A binder for this HicB family protein from Variovorax has to reconcile two kinds of chemistry. The site offers strands and a loop with many small or nonpolar side chains, while arginines and glutamates lie close by. An antibody must cover the greasy parts without stranding the charges.

Target sequence: MRHSQKHRGKTIVVHARHREHRHGYAWTYSVEELPAIAGCGITGDDPGAREIALRQAMCAARRAIDQLDEARIPPGGGTPGLAMG

Starting antibody Fv: VH: EVQLQESGPSLVKPSQTLSLTCSVTGDFADLVALSWIRKFPGNKLEYMGYIFFDGSTRYHPSLKSRISITRDTSKNQHYLQLSSVTTEDTATYYCANRLFEYWGEGTLVTVSA VL: DIVLTQSPATLSVTPGDSVSLSCRASQSVNRYLHWYQQKSHESPRLLIKYASTLESGIPSRFSGSGSGTDFTLSINSVETEDFGMYFCQQLLTYPVTFGGGTKLEIK

The predicted pose of the binder on its target:
């Protein structure tokens, strides 16, 4: 399922899906205008895990955009690329 | 760890379509959003485009009319097609994840009559 | 497109020397600039991300500095394994672009 929203003039795109042949939901985010802003993560199979994954992805993307606007703080919460752990 | 490997023909004739495959393996291979990059003779690197987790794509404007990036999520394979090639498309082609942390080994494609 | 200009084009040094490689952007890229090493017949290897963050597994003799338009990759006490090409890359805006590279070679 694809979700998008505008945040500070940037277009956030998030996804979550159940992992084929594995446990849990995978989530990803990206920002259409900003190649350096992307991330991913995994949740469990608990009830509501898909909605939790989408919320986590959206929060991570918004935080990463906020950190870019601050310029003095490196993006830490929206780890670029594949986030492991 | 994620591992990437390019494969496809090493020789393509002008006007044909260049077709390459990137195979993604390892833990979290199913999470990879993939970029294609090429390196010309003379060491110039050019970003070509990427495919995102949802299947949407973004292409370098100079390639937009000739490039197609697609994927098969069940195989963790990604595909590059570049149509109407000329000798100027001779390069080593790489796949990498979206943020360029993991790169494939690269494959040299020569476009020659 | 954001143009990245690397200088010098070639830098000849003796192992043990300390060197600095320059990358200048045609407009601000904030801190969204990465550095790569590429040796002959190898793929690019990420060294520095976000101007100054050392990638895991990269020796501490490598460091990066700068923000905005002017960036520097520094190598303290060059080792023989360090010879090769070095590229900068901006990731602030599409299209993602690379610098023309600096060749680090043995004197």
């Amino acid at each position: 399922m694809r979700h998008s929203q505008k945040h500070r003039g940037k277009t956030i795109v998030v996804h979550a899906r159940h992992r084929e042949h594995r446990h849990g939901y995978a989530w990803t985010y990206s920002v259409e205008e900003l190649p350096a802003i992307a991330g991913c993560g995994i949740t469990g199979d608990d009830p509501g895990a898909r909605e939790i994954a989408l919320r986590q992805a959206m929060c991570a993307a918004r935080r990463a955009i906020d950190q870019l606007d601050e310029a003095r703080i490196p993006p830490g919460g929206g780890t670029p690329g594949l986030a492991m752990g | 760890e994620v591992q990437l490997q390019e494969s496809g023909p090493s020789l393509v004739k002008p006007s044909q379509t260049l077709s390459l495959t990137c195979s993604v393996t390892g833990d979290f291979a199913d999470l990879v959003a993939l970029s294609w990059i090429r390196k010309f003779p003379g060491n110039k690197l050019e970003y070509m485009g990427y495919i995102f987790f949802d299947g949407s794509t973004r292409y370098h404007p100079s390639l937009k009319s000739r490039i197609s990036i697609t994927r098969d999520t069940s195989k963790n394979q990604h595909y590059l097609q570049l149509s109407s090639v000329t000798t100027e498309d001779t390069a080593t082609y790489y796949c990498a994840n979206r943020l360029f942390e993991y790169w494939g080994e690269g494959t040299l494609v020569t476009v020659s009559a | 497109d954001i143009v990245l200009t690397q200088s010098p084009a070639t830098l000849s040094v003796t192992p043990g020397d300390s060197v600095s490689l320059s990358c200048r952007a045609s407009q601000s890229v904030n801190r969204y600039l990465h550095w790569y090493q590429q040796k002959s017949h190898e793929s690019p290897r990420l060294l520095i991300k976000y101007a100054s963050t050392l990638e895991s597994g990269i020796p501490s003799r490598f460091s990066g500095s700068g923000s905005g338009t002017d960036f520097t990759l520094s190598i303290n006490s060059v080792e023989t394994e360090d010879f090769g090409m070095y590229f900068c890359q901006q990731l602030l805006t599409y299209p993602v672009t690379f610098g023309g590279g600096t060749k680090l070679e043995i004197k």

HC and LC mark the antibody's heavy and light chains, each numbered sequentially; residues without a chain label belong to the target. None of these antibodies has been made or assayed, so every structure and outcome is computed.

## Variant 1: HC 30

What does HC D30->S do in CDR-H1?

Result: The swap is predicted to impair binding. The aspartate forms salt bridges with R19 and R22 and a backbone hydrogen bond to R17, whereas serine only grazes R17. Losing a negative charge beside this arginine-rich stretch is the likely cost.

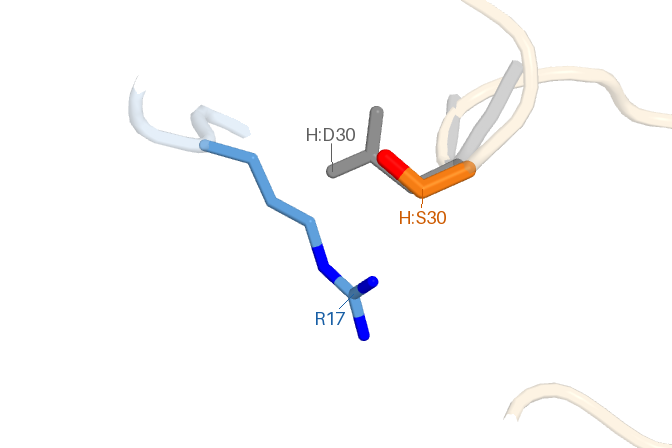
HC D30->S near R17, with the old binder laid onto the new pose; the old side chain is gray, the new one orange and the target blue. Throughout, dashed lines are the polar contacts of just the one model drawn; the text follows the consensus of the predictions, so the two can differ.

## Variant 2: HC 52 and 98

How does HC F52->R/R98->F, in CDR-H2 and CDR-H3, fare?

Result: It comes out behind in the prediction. HC 52 trades packing on the strand residues V13 and S30 for a salt bridge with E32, while HC 98 still rests on A38. The new charge pair may not repay the lost aromatic packing, though neither swap is isolated.

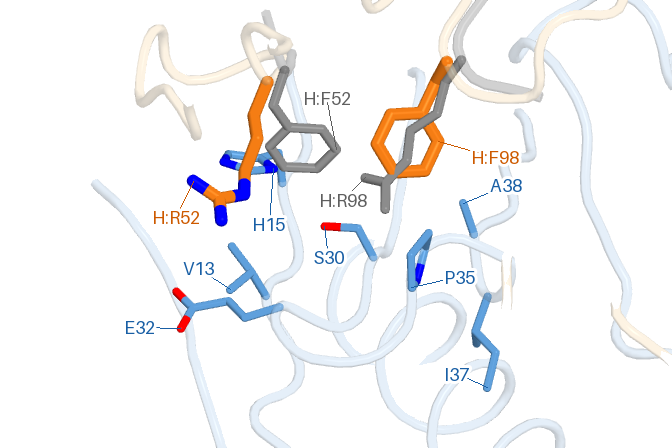
HC F52->R/R98->F with V13, S30, E32 and A38.

## Variant 3: LC 91 and 92

What follows from LC L91->V/L92->S in CDR-L3?

Result: Predicted affinity is essentially unchanged. The pose shifts, but valine keeps both the packing on A36 and the backbone-to-backbone hydrogen bond with it. Serine, like the leucine before it, merely brushes E33, L34 and P35, so there seems little to lose at LC 92.

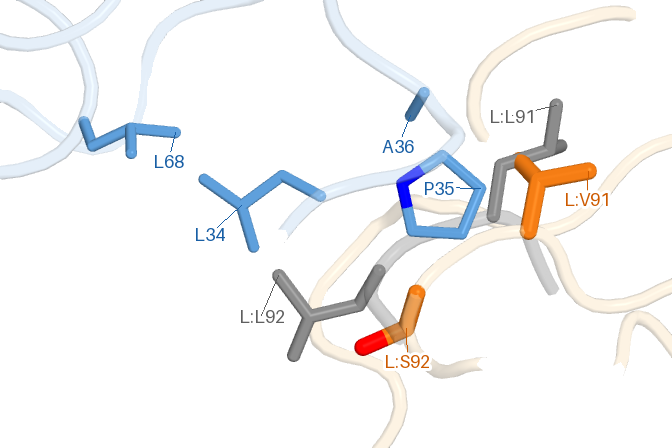
LC L91->V/L92->S beside L34, P35 and A36.

## Variant 4: HC 31 and LC 93

What about HC L31->V/LC T93->I, in CDR-H1 and CDR-L3?

Result: The modelled interface deteriorates. In a shifted pose, HC 31 leaves A26 for M84, and LC 93 loses its faint touch on E33 and P35. HC F53 gains A26 and W27, and HC T73 hydrogen-bonds to E20. However, HC F52 leaves V13, HC D54 loses its salt bridge with R2, and LC V96 leaves P35. The losses apparently outweigh the gains, with neither swap singled out.

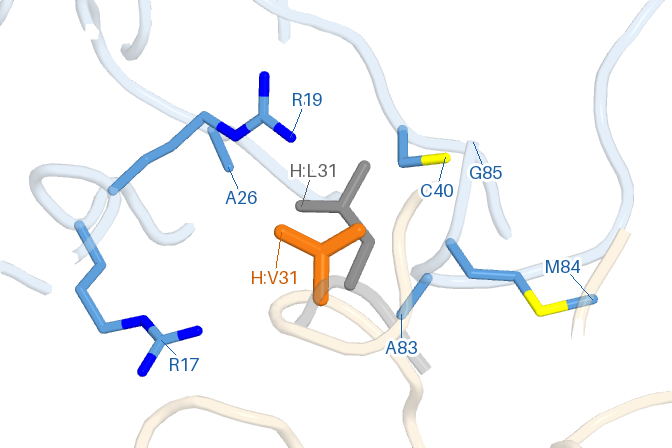
HC L31->V with A26, C40 and M84.

## Variant 5: LC 32

Does LC Y32->F in CDR-L1 make a difference?

Result: Computed binding holds about steady. Either ring lies against A36, I37 and the helix residue L68. On such a nonpolar patch, the tyrosine hydroxyl appears dispensable.

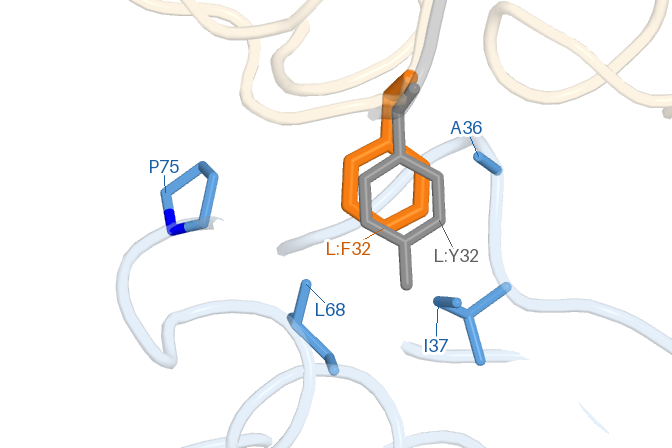
LC Y32->F against A36, I37 and L68.

## Variant 6: HC 98

What happens with HC R98->I?

Result: The prediction is roughly a tie. Arginine packs on A38, which isoleucine hardly reaches. As the pose moves, HC D27 gains a backbone hydrogen bond to R22 and LC Y32 picks up L34, while HC F52 loses V13 and HC R58 loses its bond to the E32 backbone. These changes may cancel, and the positive charge looks optional here.

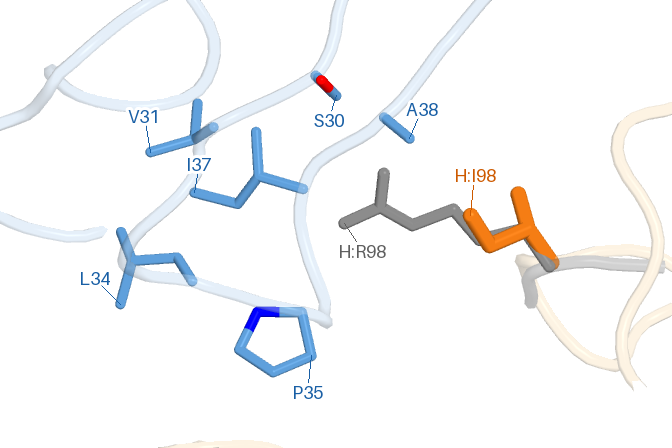
HC R98->I near P35, I37 and A38.

## Variant 7: HC 52 and LC 32

How does HC F52->R/LC Y32->R compare with the current lead?

Result: Predicted affinity decreases sharply. The original rings cover V13 and S30 on one side and A36, I37 and L68 on the other. The variant has no reliable pose, so its contacts are unknown. Charged groups plausibly suit these largely nonpolar surfaces poorly, but the blame cannot be divided.

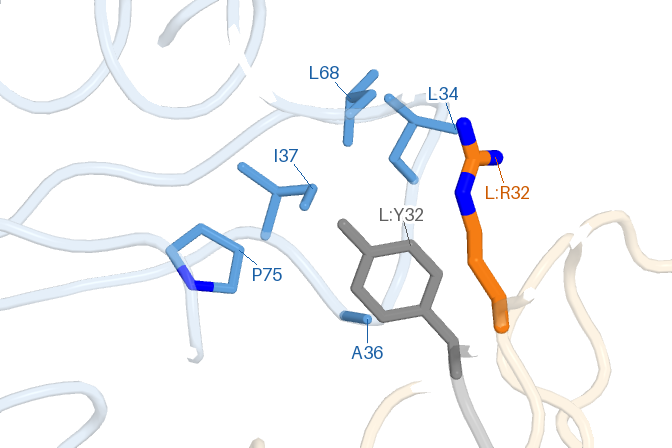
LC Y32->R with A36, I37 and L68.

## Variant 8: HC 32 and LC 91

What is the effect of HC V32->A/LC L91->Y?

Result: Computed binding goes down. HC V32, in CDR-H1, has no lasting target contact, whereas LC L91 sits against A36 and bonds to its backbone. Tyrosine might crowd that close approach, but the variant's placement is too uncertain to tell, and the HC swap may also matter.

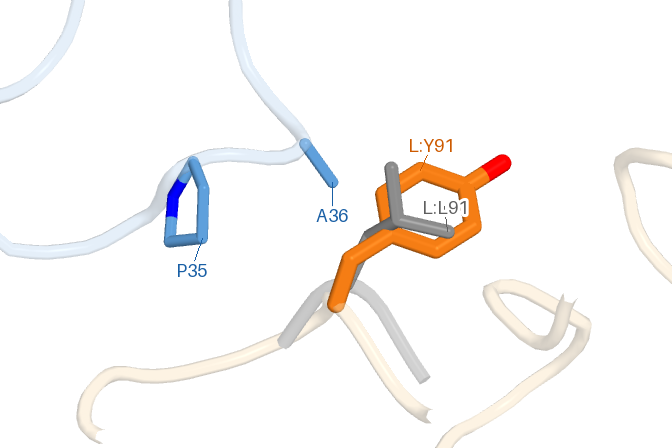
LC L91->Y beside P35 and A36.

## Variant 9: LC 32 and 92

Where does LC Y32->F/L92->I land?

Result: It comes out about level in the prediction. Phenylalanine retains A36, I37 and L68 and adds P74, to no evident benefit. Isoleucine skims E33, L34 and P35 just as leucine does.

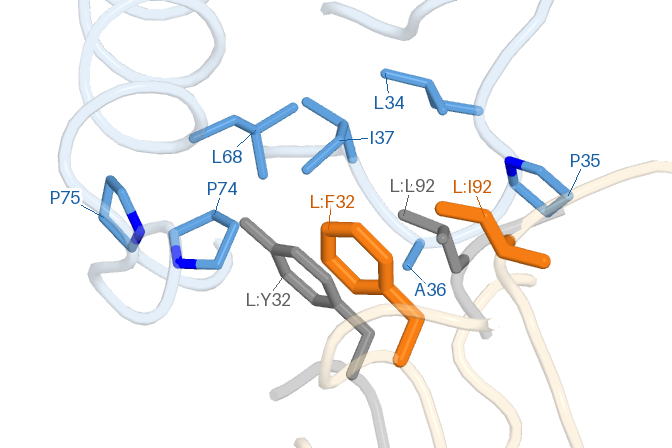
LC Y32->F/L92->I with L34, A36, I37, L68 and P74.

## Variant 10: HC 26, 97 and 98

What comes of HC G26->D/N97->Y/R98->K, spanning CDR-H1 and CDR-H3?

Result: The combination is predicted to impair binding. Originally HC G26 grazes R22, HC N97 grazes G81 and L82, and HC R98 packs on A38. In the shifted pose, none of the replacements holds a steady contact, although HC F28 gains C40. No single swap can be held responsible.

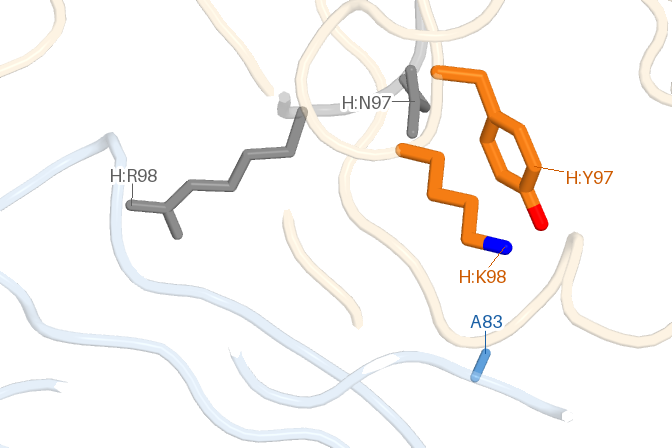
HC N97->Y/R98->K near A83, with the old binder laid onto the new pose.

## Variant 11: HC 53, LC 94 and 96

How does HC F53->T/LC Y94->V/V96->F perform?

Result: This variant falls behind the current lead in the prediction. HC F53, in CDR-H2, normally lies on H15 and T28, while LC Y94 and LC V96 in CDR-L3 both meet P35, the tyrosine also touching E33. Reshaping both sides of the proline contact could be disruptive, but no dependable pose emerges to show which swap matters.

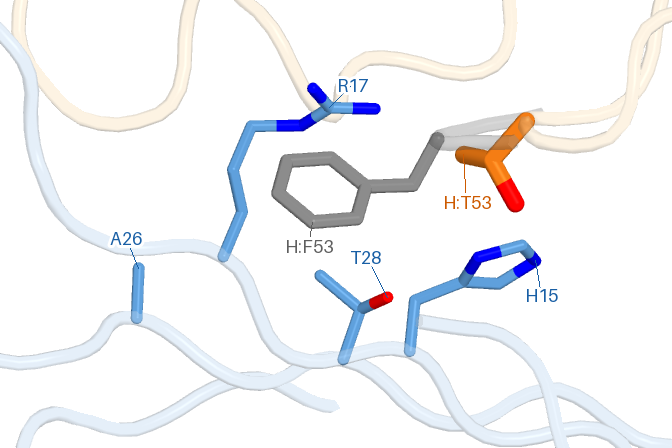
HC F53->T with H15, R17, A26 and T28.

## Variant 12: LC 91

Does the isomer swap LC L91->I change anything?

Result: Predicted affinity decreases. Isoleucine preserves the packing and backbone bond at A36, but the pose shifts and HC F52 loses V13. The local contacts do not explain the drop. Branching near the backbone is an incomplete explanation too, since valine is tolerated in variant 3.

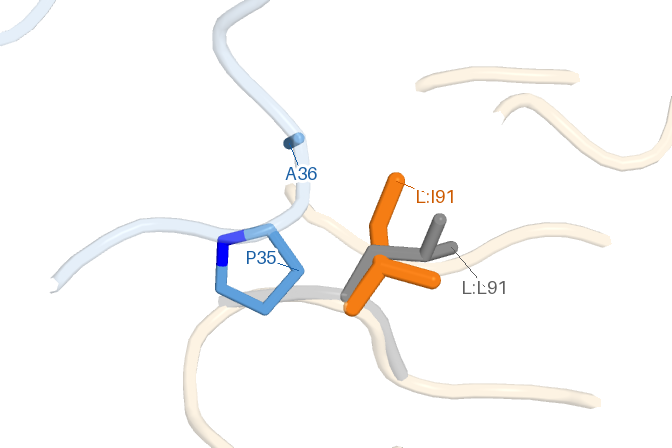
LC L91->I beside P35 and A36.

## Variant 13: HC 98

What does HC R98->P do?

Result: The modelled interface deteriorates. Packing on A38 gives way to no steady contact, and HC F52 slips off V13 as the pose moves. Isoleucine at this position gives up similar contacts without a predicted penalty, so proline's constraint on the CDR-H3 backbone may be the difference.

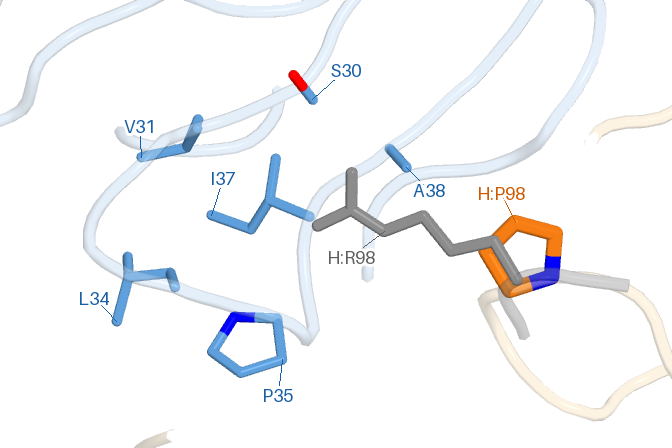
HC R98->P near P35, I37 and A38.

## Variant 14: LC 92

How does LC L92->F fare?

Result: It is predicted to improve binding and becomes the current lead. Where leucine only brushes E33, L34 and P35, phenylalanine packs against L34. The larger ring probably reaches nonpolar surface that leucine, isoleucine and serine leave mostly uncovered.

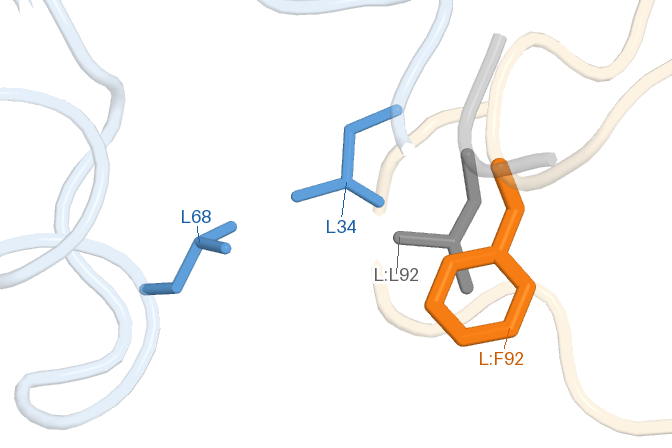
LC L92->F with L34 and L68.

## Variant 15: HC 31 and 53

What happens when HC L31->V/F53->P is added to the current lead?

Result: Computed binding goes up by a wide margin, and both swaps carry forward. HC 31 moves from A26, C40 and I42 to the consecutive strand residues A26, W27 and T28. Proline at HC 53 keeps H15 and T28 but gives up the phenylalanine's contacts with R17 and A26.

The pose shifts, bringing HC F28 onto C40 and G41. HC D27 takes over the R19 salt bridge from HC D30, and HC D54 leaves H15. Two smaller side chains may let the loops settle more closely on the strands. Since the same valine appears in variant 4, which loses ground in the prediction, the credit belongs to the pair.

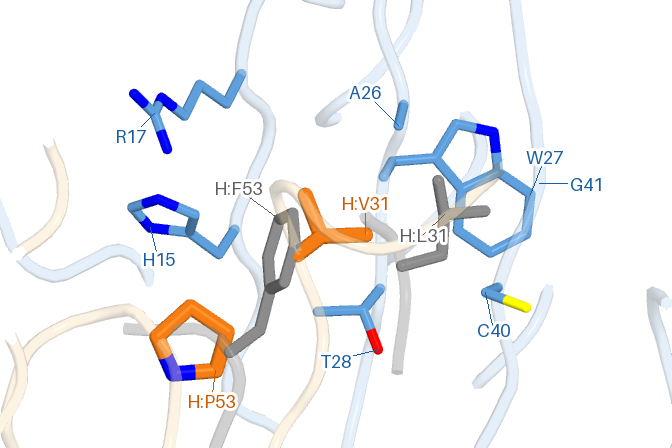
HC L31->V/F53->P with H15, A26, W27, T28 and C40.

## Variant 16: HC 56 and 98, LC 96

What does HC S56->E/R98->K/LC V96->I do to the current lead?

Result: Predicted affinity increases, making this the current lead. In CDR-H2, serine's hydrogen bond to R2 becomes glutamate packing against it, with no salt bridge seen. LC 96 stays on P35.

In the previous lead, HC R98 hydrogen-bonds to S30 and the backbones of V31, L34 and P35, and packs on P35 and A38. Lysine keeps only the P35 bond and A38 packing. The contacts do not explain the gain, though a negative charge near R2 or a larger side chain on P35 could help.

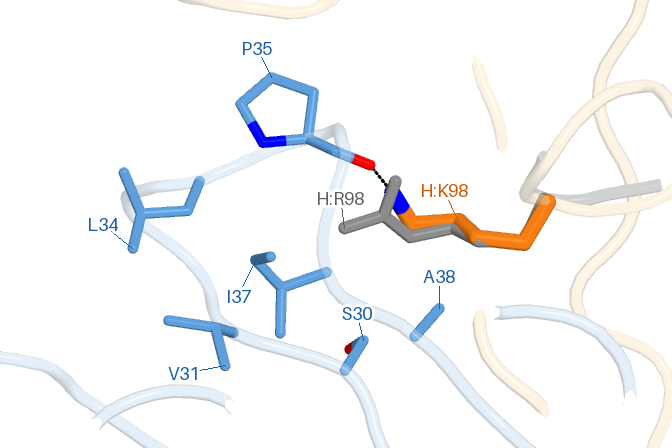
HC R98->K with S30, V31, L34, P35 and A38.

## Variant 17: HC 31

What is the effect of HC V31->K?

Result: The modelled interface deteriorates markedly. Lysine abandons A26, W27 and T28, forming a salt bridge with E20 but pressing against the like-charged R17. In the shifted pose, HC D27 gains a salt bridge with R17 and packs on R19, and HC F28 makes a backbone hydrogen bond to R17. Yet that phenylalanine loses C40, G41 and I42. Repulsion and lost packing probably outweigh the new polar contacts.

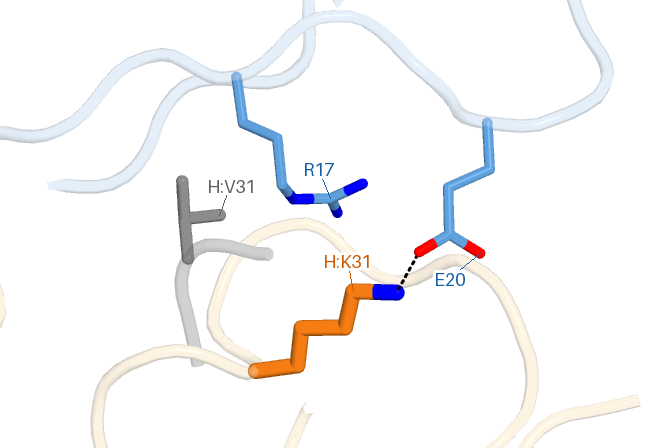
HC V31->K near R17 and E20, with the old binder laid onto the new pose.

## What the target wants

The best design is variant 16, carrying HC L31->V/F53->P/S56->E/R98->K and LC L92->F/V96->I. It comes out far ahead of the start in the prediction, with a confidently modelled interface.

Final sequence: VH: EVQLQESGPSLVKPSQTLSLTCSVTGDFADVVALSWIRKFPGNKLEYMGYIFPDGETRYHPSLKSRISITRDTSKNQHYLQLSSVTTEDTATYYCANKLFEYWGEGTLVTVSA VL: DIVLTQSPATLSVTPGDSVSLSCRASQSVNRYLHWYQQKSHESPRLLIKYASTLESGIPSRFSGSGSGTDFTLSINSVETEDFGMYFCQQLFTYPITFGGGTKLEIK

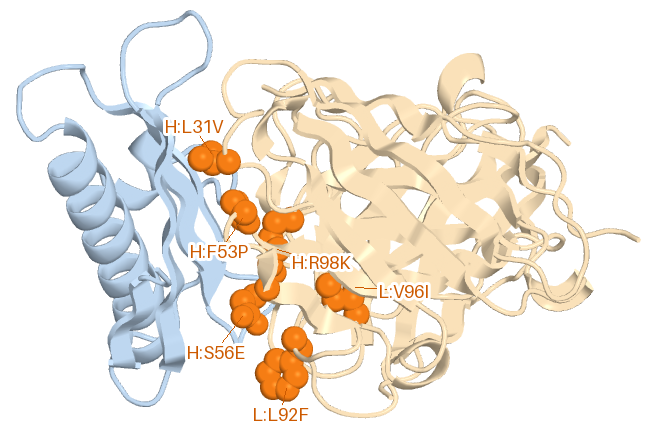
The whole final complex, with the target pale blue, the binder pale orange and side chains that differ from the start as orange spheres.

On the strands, the predictions favor nonpolar side chains of complementary sizes. HC F28 covers C40, G41, I42 and P80, and HC F52 spans V13 to H15 and T28 to S30. The compact pair HC V31 and HC P53 meets A26 to T28 and H15. Acidic residues suit the flanking arginines, with HC D27 pairing with R19, HC D54 with R2, and HC D30 lying against R17.

Around P35 and A36, the predictions favor nonpolar packing with hydrogen bonds to the target backbone. LC L91 supplies both, supported by LC Y94, LC I96 and HC L99, while HC K98 and LC Y50 add backbone bonds. LC 32 accepts tyrosine or phenylalanine. LC 92 does best with phenylalanine, although its L34 contact is not among those seen in the final model.

The predictions argue against lysine at HC 31, serine at HC 30, proline at HC 98 and isoleucine at LC 91. Less directly, they disfavor replacing the rings at HC 52 and LC 32 with arginine. In these models, a new salt bridge is a poor trade when it costs established packing.